# A minibinder against a CENP-V/GFA domain-containing protein

Target, a CENP-V/GFA domain-containing protein: MIKQVGDTQIREKHLASCHCGAVVLELYLPNGIVNPRRCNCSMCRRRGAIAASVPLAGLKILKGQDALRQYQFNTCTAKHFFCGNCGIYTHHQRRSNPAEFGYNLGCLEGVDPFLLGEIPVCDGVNHPSDHKATPTN

Starting minibinder, 87 residues: GFDFSGLSEEQREIMRQFLETLRILKEHLRAERAELERGGYSEEEVEAEIEELRNEFMNNAEYYAQLLRPNERARRFVLRRARRVLQ

Predicted complex (target, then binder):
């Protein structure tokens, strides 16, 4: 768990926003940033975000519910949300843990994800839970 | 059996969300094990993946426990229930 990034303390209630400000989330992070990760799957390698995890109850949309757009792919099991105005991915439903959102660490107010140091890469191409279906090129 | 009478309305809602979440996570853990076993992974690989998921799910329980502060009886119930159900 990470409670400080550079000079920014991770607050127990921490704001996150897209680039244009139309979408604002409040995250309840009593343990700070949990499970910071990159993923090498087709979606994640294109958007390049470092994600972290928060239980569903810990993410509130304070502003911009009607500006949020969603995208699903493959079996349509997990929704990925982004600002319809500026295009910034904000959060997604986790497939491996249906009780959590992943969120874009770059959206955390005052947090520079390049100051996080080593971030593990999850295998989103050959993840054990995906062993039956391989996306075609 | 947990007695909800000592909880605020907000705490009751947190507890309901926790219990529903726990049901979903238990079923997901069982389904994931079955998928891995059908996928031909070794028993060691299956157990390693399942243990990683259990640890992640216990962190969810800790999160709900923190939402119930300062009610220590409710916090202990959440942690005990999750340990029993997930492990």
């Amino acid at each position: 768990m990470i409670k400080q990034v550079g000079d920014t303390q991770i607050r127990e209630k921490h704001l996150a926003s897209c680039h244009c400000g139309a979408v604002v989330l409040e995250l309840y992070l009593p343990n700070g940033i949990v499970n910071p990760r990159r993923c090498n799957c087709s979606m994640c390698r294109r958007r390049g975000a470092i994600a972290a995890s928060v239980p569903l109850a810990g993410l509130k949309i304070l502003k911009g519910q009607d500006a949020l757009r969603q995208y699903q792919f493959n079996t349509c099991t997990a929704k990925h949300f982004f600002c319809g105005n500026c295009g910034i991915y904000t959060h997604h439903q986790r497939r491996s843990n249906p009780a959590e959102f992943g969120y874009n660490l770059g959206c955390l107010e005052g947090v520079d994800p390049f100051l996080l140091g080593e971030i593990p890469v999850c295998d989103g191409v050959n993840h054990p839970s995906d062993h039956k279906a391989t996306p075609t090129n | 059996g947990f007695d909800f009478s000592g909880l605020s309305e907000e705490q009751r809602e947190i507890m309901r969300q926790f219990l529903e979440t726990l049901r979903i996570l238990k079923e997901h853990l069982r389904a994931e094990r079955a998928e891995l076993e059908r996928g031909g992974y070794s028993e060691e690989e299956v157990e390693a993946e399942i243990e990683e998921l259990r640890n992640e799910f216990m962190n969810n329980a800790e999160y709900y426990a923190q939402l119930l502060r300062p009610n220590e009886r409710a916090r202990r119930f959440v942690l005990r229930r999750a340990r029993r159900v997930l492990q």

The site centered on a target loop running from R94 to A99 and the strand residue E100 that followed it. Binder helix 1 laid T21, I24, L25 and H28 along this loop, while helix 2 approached it with E56, F57 and N60. Farther along helix 2, binder Y63, Y64, Q66 and L67 covered a patch formed by target Y28, P30, P55 and A57. Binder E32, L36 and Y41 reached another target loop at P128 and S129.

All structures and binding outcomes described here were computed, with no experimental measurements behind them. Each variant was made from the best design so far, called the parent sequence, and compared with it. Mutations always refer to the binder.

## The central loop and its surroundings

The first variant, L25R/G39A, showed a large decline in predicted affinity. Binder L25 had rested against target P98 and A99, whereas G39 had no lasting contact. The variant could not be placed reliably on the target. A long, charged arginine would plausibly suit that small nonpolar surface poorly, although the two mutations were not tested separately.

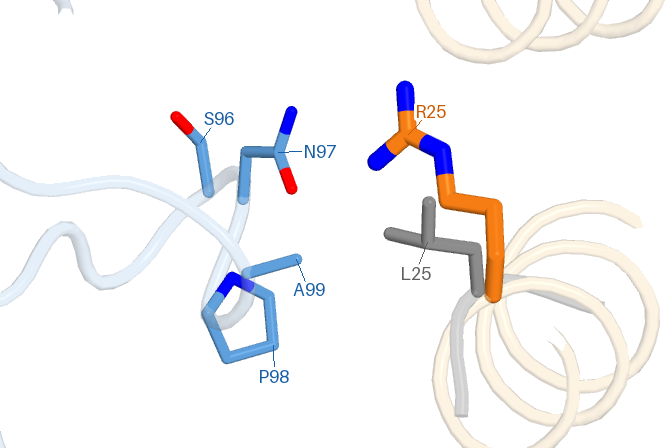
The L25R mutation beside target S96, N97, P98 and A99, with the old side chain in gray, the new one in orange and target residues in blue. Throughout, dashed lines are the polar contacts of just the one model drawn; the description keeps to bonds found in a majority of the models.

With G39P/Y41F, predicted binding held about level. Binder position 39 still made no steady contact, and F41 lay against target P128 as the tyrosine had, suggesting that the hydroxyl group contributed little. The starting design remained the parent sequence.

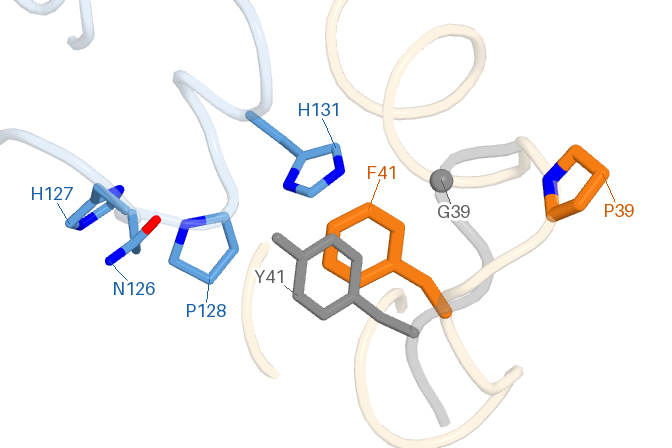
The G39P/Y41F mutations with target N126, H127, P128 and H131.

The N60A variant was set against the parent sequence, and its modelled binding was far inferior. Binder N60 had hydrogen-bonded to target N97 and E100, and no dependable bound arrangement emerged with alanine. A methyl group can neither donate nor accept such bonds, so losing the amide probably removed an anchor.

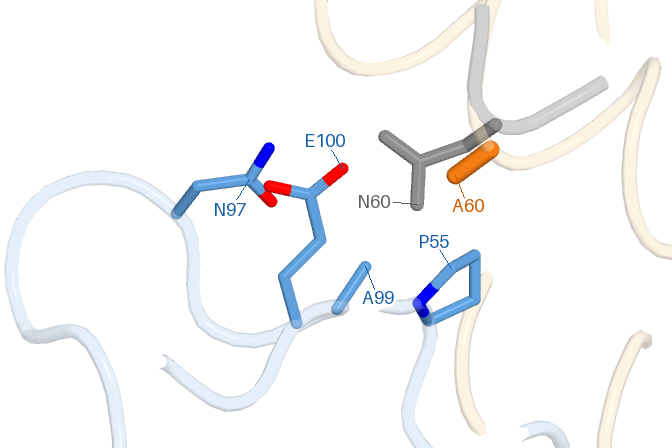
The N60A mutation with target P55, N97, A99 and E100.

When F57E was assessed, the binder was predicted to underperform the parent sequence. The ring of binder F57 had leaned on target N97. The glutamate variant's placement was uncertain, so its contacts offered no explanation, though partly burying a negative charge may have been costly.

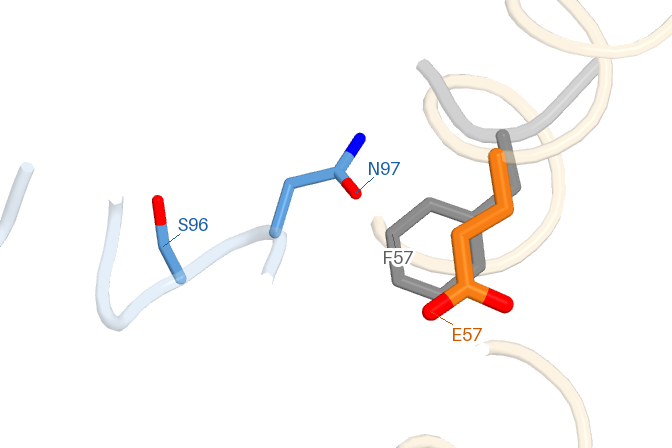
The F57E mutation with target S96 and N97.

The calculations estimated that L25Y/N60Y greatly diminished binding. Bulky rings replaced both the leucine facing target P98 and A99 and the asparagine bonded to target N97 and E100, and no trustworthy complex resulted. Crowding at either position could have been responsible.

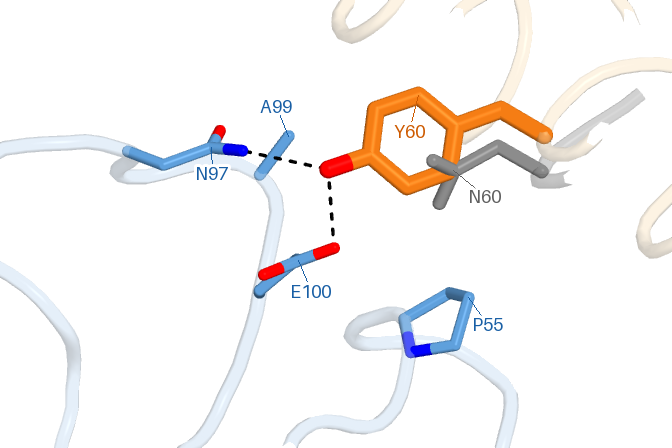
The N60Y mutation with target P55, N97, A99 and E100.

For F57N, the predicted affinity was a large improvement over the parent sequence. Where phenylalanine had only pressed against target N97, binder N57 formed a hydrogen bond with it. The neighbors adjusted: binder L53 settled against target N97, while binder N60 gave up its bond to that residue and gained contact with target P55. A small, neutral amide seemed a better partner for the target's amide than either a ring or a longer, charged glutamate. This variant became the parent sequence.

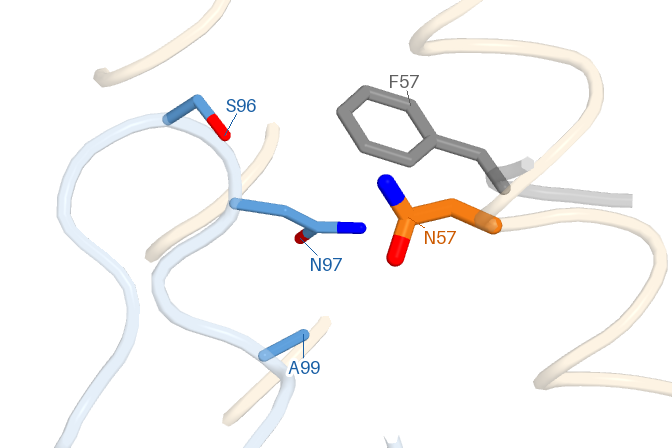
The F57N mutation with target S96, N97 and A99.

Computed binding worsened with E56N. Binder E56 had formed a salt bridge with target R94 and a hydrogen bond to target N97, despite lying near the like charge of target E100. The shorter, neutral asparagine only grazed N97. Any relief from repulsion was apparently worth less than the interactions surrendered.

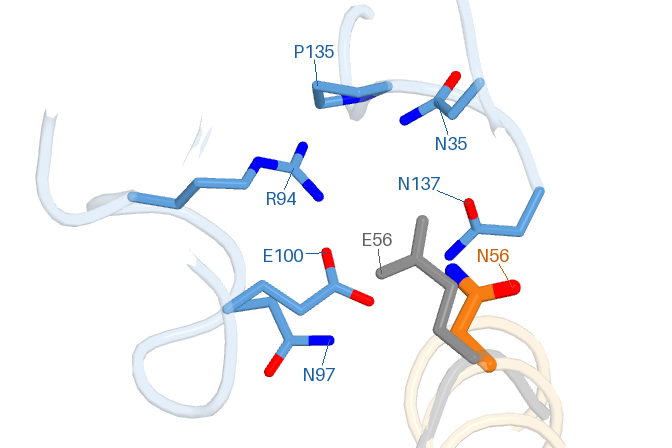
The E56N mutation with target N35, R94, N97 and E100.

Compared with the parent sequence, L25M/L67T was inferior in predicted binding. Binder M25 still met target A99, and binder T67 still met target Y28. Elsewhere, binder L53 left target N97, and binder N60 lost its packing against target E100 while gaining a hydrogen bond to the target backbone at A99. These shifts suggested a less favorable seating of helix 2, which could not be assigned to either mutation alone.

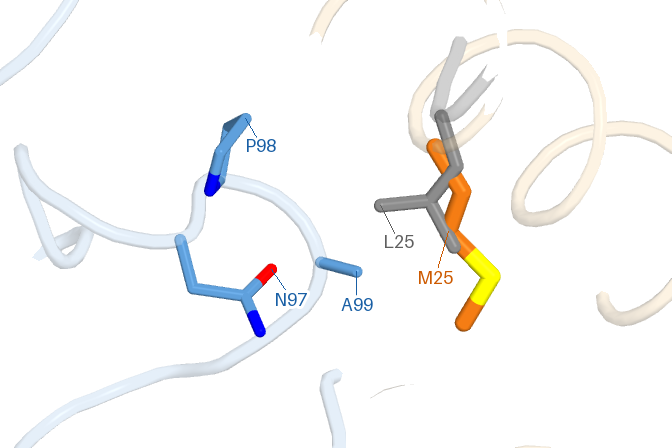
The L25M mutation with target N97, P98 and A99.

Assessed with Y41L/N57F, the binder fell far short of the parent sequence in computed affinity. Binder Y41 had been skimming target N126 and H127, and leucine reached target H131 instead. Restoring binder F57 exchanged the hydrogen bond to target N97 for simple packing and reversed the earlier adjustments of binder L53 and N60. This agreed with a preference for asparagine at position 57, though Y41L may also have contributed.

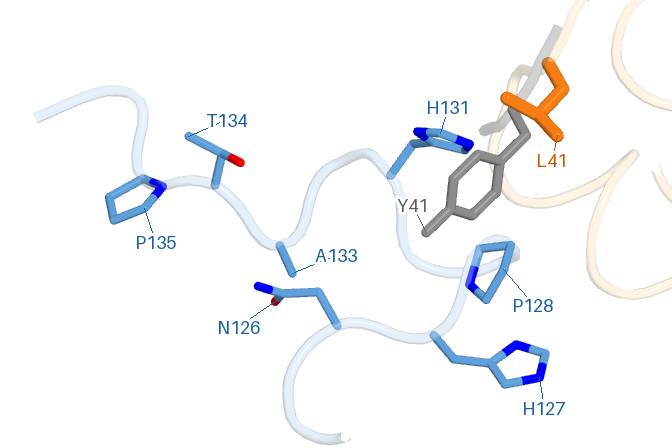
The Y41L mutation with target N126, H127, P128 and H131.

Modelling indicated that H28F diminished binding. Binder H28 had touched target S96 and P98 and hydrogen-bonded to the S96 backbone. Phenylalanine preserved the packing but had no polar ring atom to make the bond, which was the likely source of the loss. The parent sequence still carried only F57N.

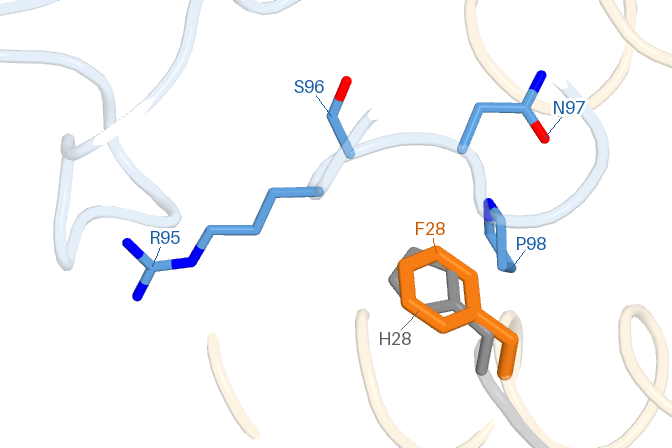
The H28F mutation with target R95, S96, N97 and P98.

## The patch around target Y28 and P55

The predicted affinity of Y63I marked an improvement over the parent sequence. Binder Y63 had spread across target Y28, P30, P55 and G58 and hydrogen-bonded to the Y28 backbone. Isoleucine kept only the packing against Y28 and P55. Meanwhile, binder Q17 gained contact with target L56 and A57, including a hydrogen bond to the A57 backbone. The smaller side chain may have let helix 1 settle closer, so that a local loss brought a gain elsewhere. Y63I was carried forward.

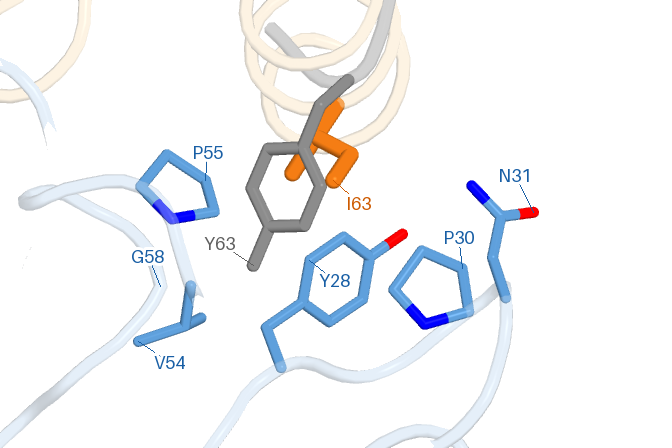
The Y63I mutation with target Y28, P30, P55 and G58.

With I63V/Q66R, modelled binding improved. Although smaller than isoleucine, binder V63 touched target P30 as well as Y28 and P55. Binder Q66 had by now been hydrogen-bonding to target Y28; arginine lost that bond but continued to lie against Y28 and P30. A compact valine and the long hydrocarbon stem of arginine could both suit these ring surfaces, and their contributions were not separated. Both entered the parent sequence.

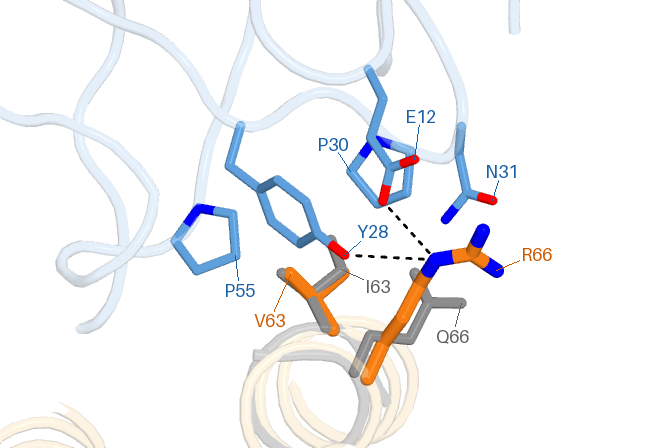
The I63V/Q66R mutations with target E12, Y28, P30 and P55.

## Helix 1 along the central loop

H28F was tried again, now against the updated parent sequence, and its predicted binding was inferior. Binder F28 touched target S96 as well as P98, but the hydrogen bond to the S96 backbone disappeared. So did a salt bridge that the parent sequence had formed between binder E10 and target K60. The same result in two backgrounds strengthened the inference that packing could not replace the histidine's bond.

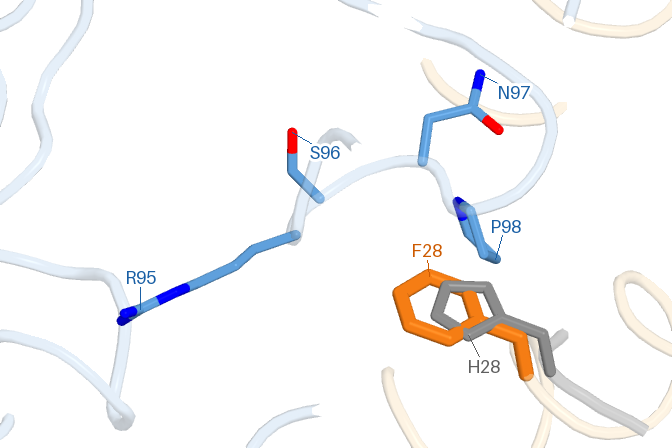
The H28F mutation beside the target segment from R95 to P98.

On assessment of L25S/E32Y, the binder was expected to bind less well than the parent sequence. Serine scarcely reached target A99, against which binder L25 had rested. Binder E32 had only brushed target S129, and tyrosine made similarly faint contact from target H127 to S129. Binder H28 also lost its bond to the target S96 backbone. Shortening residue 25 may have loosened this part of helix 1, but an effect of E32Y could not be excluded.

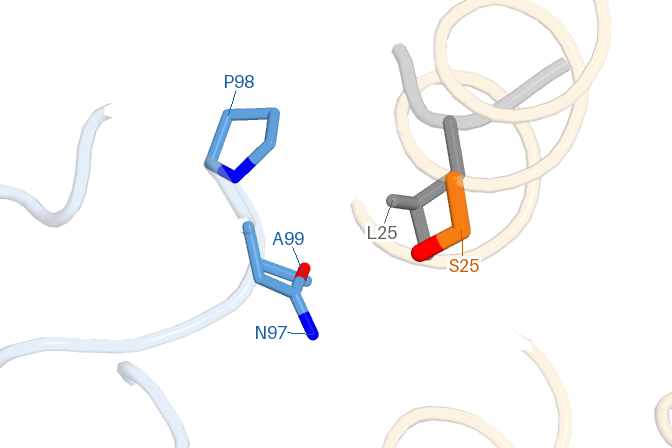
The L25S mutation with target N97, P98 and A99.

## The length of helix 2 and its neighbors

L53S/R66M was estimated to diminish binding sharply. Binder L53 had packed against target N97, whereas serine found no steady partner. Binder M66 retained target Y28 and P30 and added E12 and K13, while binder N59 and E62 gained hydrogen bonds to target N31. However, binder E56 lost its bond to target N97, binder N60 its packing against target E100, and binder E10 its salt bridge to target K60. New contacts at the edge apparently failed to compensate for a disturbed center, whichever mutation caused it.

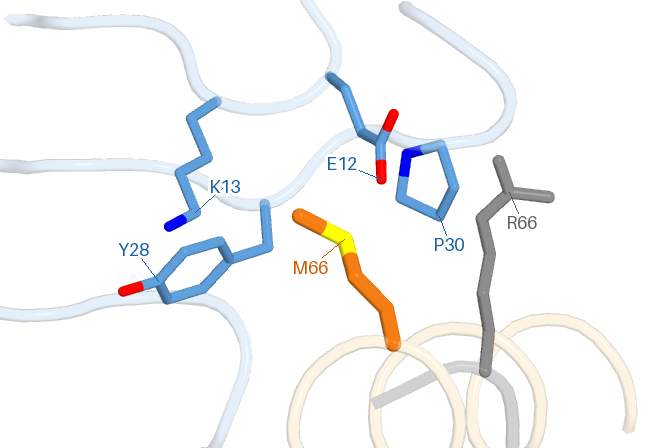
The R66M mutation with target E12, K13, Y28 and P30.

For L67N, predicted affinity showed a steep decline from the parent sequence. Asparagine still touched target Y28, as leucine had, and binder Y64 gained contact with target P55, but binder R66 lost contact with Y28. The size of the decline was more readily explained by chemistry: an amide held against an aromatic ring may shed water without gaining hydrogen bonds in return.

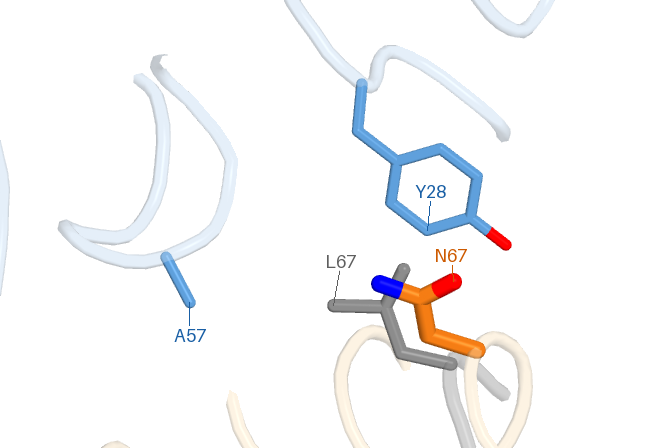
The L67N mutation with target Y28 and A57.

With E49T/N57S, computed binding worsened greatly. Binder T49 packed against target S129, which glutamate had hardly reached, but binder S57 kept only a faint contact with target N97 in place of a hydrogen bond. Binder E10 also lost its salt bridge to target K60, and binder V63 parted from target P30. Serine may have been too short to do the work of asparagine, although its effect was not isolated.

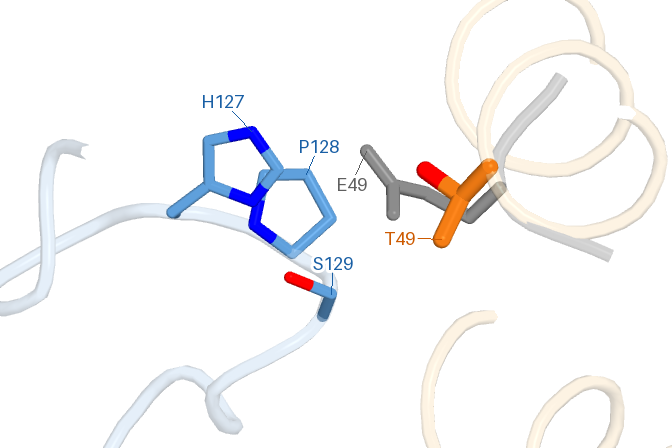
The E49T mutation with target H127, P128 and S129.

The Q17I/L67M variant was set against the parent sequence, and its predicted binding was superior. Binder Q17 had by this stage retained only a glancing contact with target A57, and isoleucine packed against that residue. Binder M67 kept the leucine's contact with target Y28 and also extended to A57. Binder Y64 gained contact with target P55, while binder R66 moved off target Y28. Together, the new side chains plausibly gave the methyl group of target A57 a better nonpolar cover. Both mutations were retained.

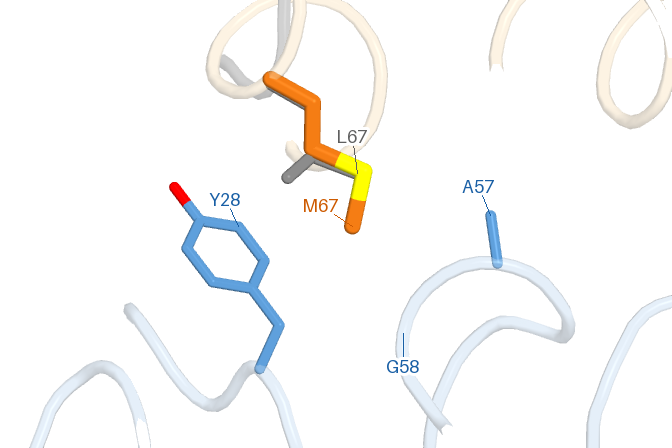
The L67M mutation with target Y28, A57 and G58.

When L25A/M67L was assessed, the binder was predicted to underperform the parent sequence by a wide margin. Binder A25 hardly reached target A99, where leucine had packed, and binder L67 kept target Y28 but lost A57. Each mutation withdrew nonpolar contact from a different part of the site, and either or both could have caused the decline.

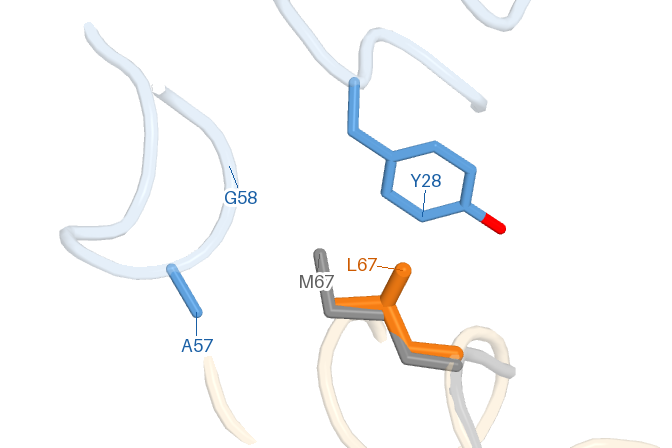
The M67L mutation with target Y28, A57 and G58.

## The interface as a whole

The best design was the Q17I/L67M variant, which differed from the start by Q17I/F57N/Y63V/Q66R/L67M. Its predicted binding was far better than that of the starting design, and its interface was modelled with confidence.

Final sequence: GFDFSGLSEEQREIMRIFLETLRILKEHLRAERAELERGGYSEEEVEAEIEELRNENMNNAEVYARMLRPNERARRFVLRRARRVLQ

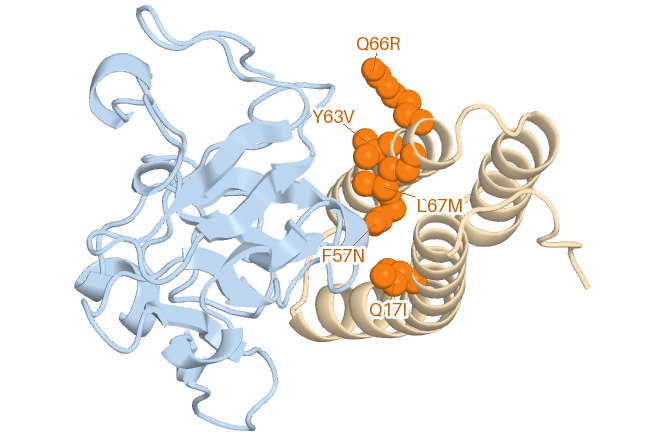
The whole final complex, with the target in pale blue, the binder in pale orange and the side chains that differ from the start as orange spheres.

At the central loop, the predictions favored polar side chains of suitable length. Binder N57 bonded to target N97, binder N60 to target E100, and binder H28 to the target S96 backbone, while binder E56 paired with target R94. Single mutations supported each of these choices. Leucines at binder positions 25 and 53 supplied packing against target A99 and N97, respectively; every variant that replaced either fared worse, though always alongside another mutation.

Over target Y28, P30, P55 and A57, the predictions favored nonpolar side chains: a compact, branched residue at binder position 63, and isoleucine at 17 together with methionine at 67. At the rim of the final model, binder E10 formed a salt bridge with target K60, and binder R66 and R69 with target E12, although the separate value of these pairs was untested.

The changes to avoid, by the same predictions, were a ring or an acid at binder position 57, removal of the bonding groups at 28, 56 or 60, and a small polar residue at 67. Overall, the modelled target favored a binder that matched its central loop with hydrogen bonds and covered the adjoining patch with closely fitting hydrophobic side chains.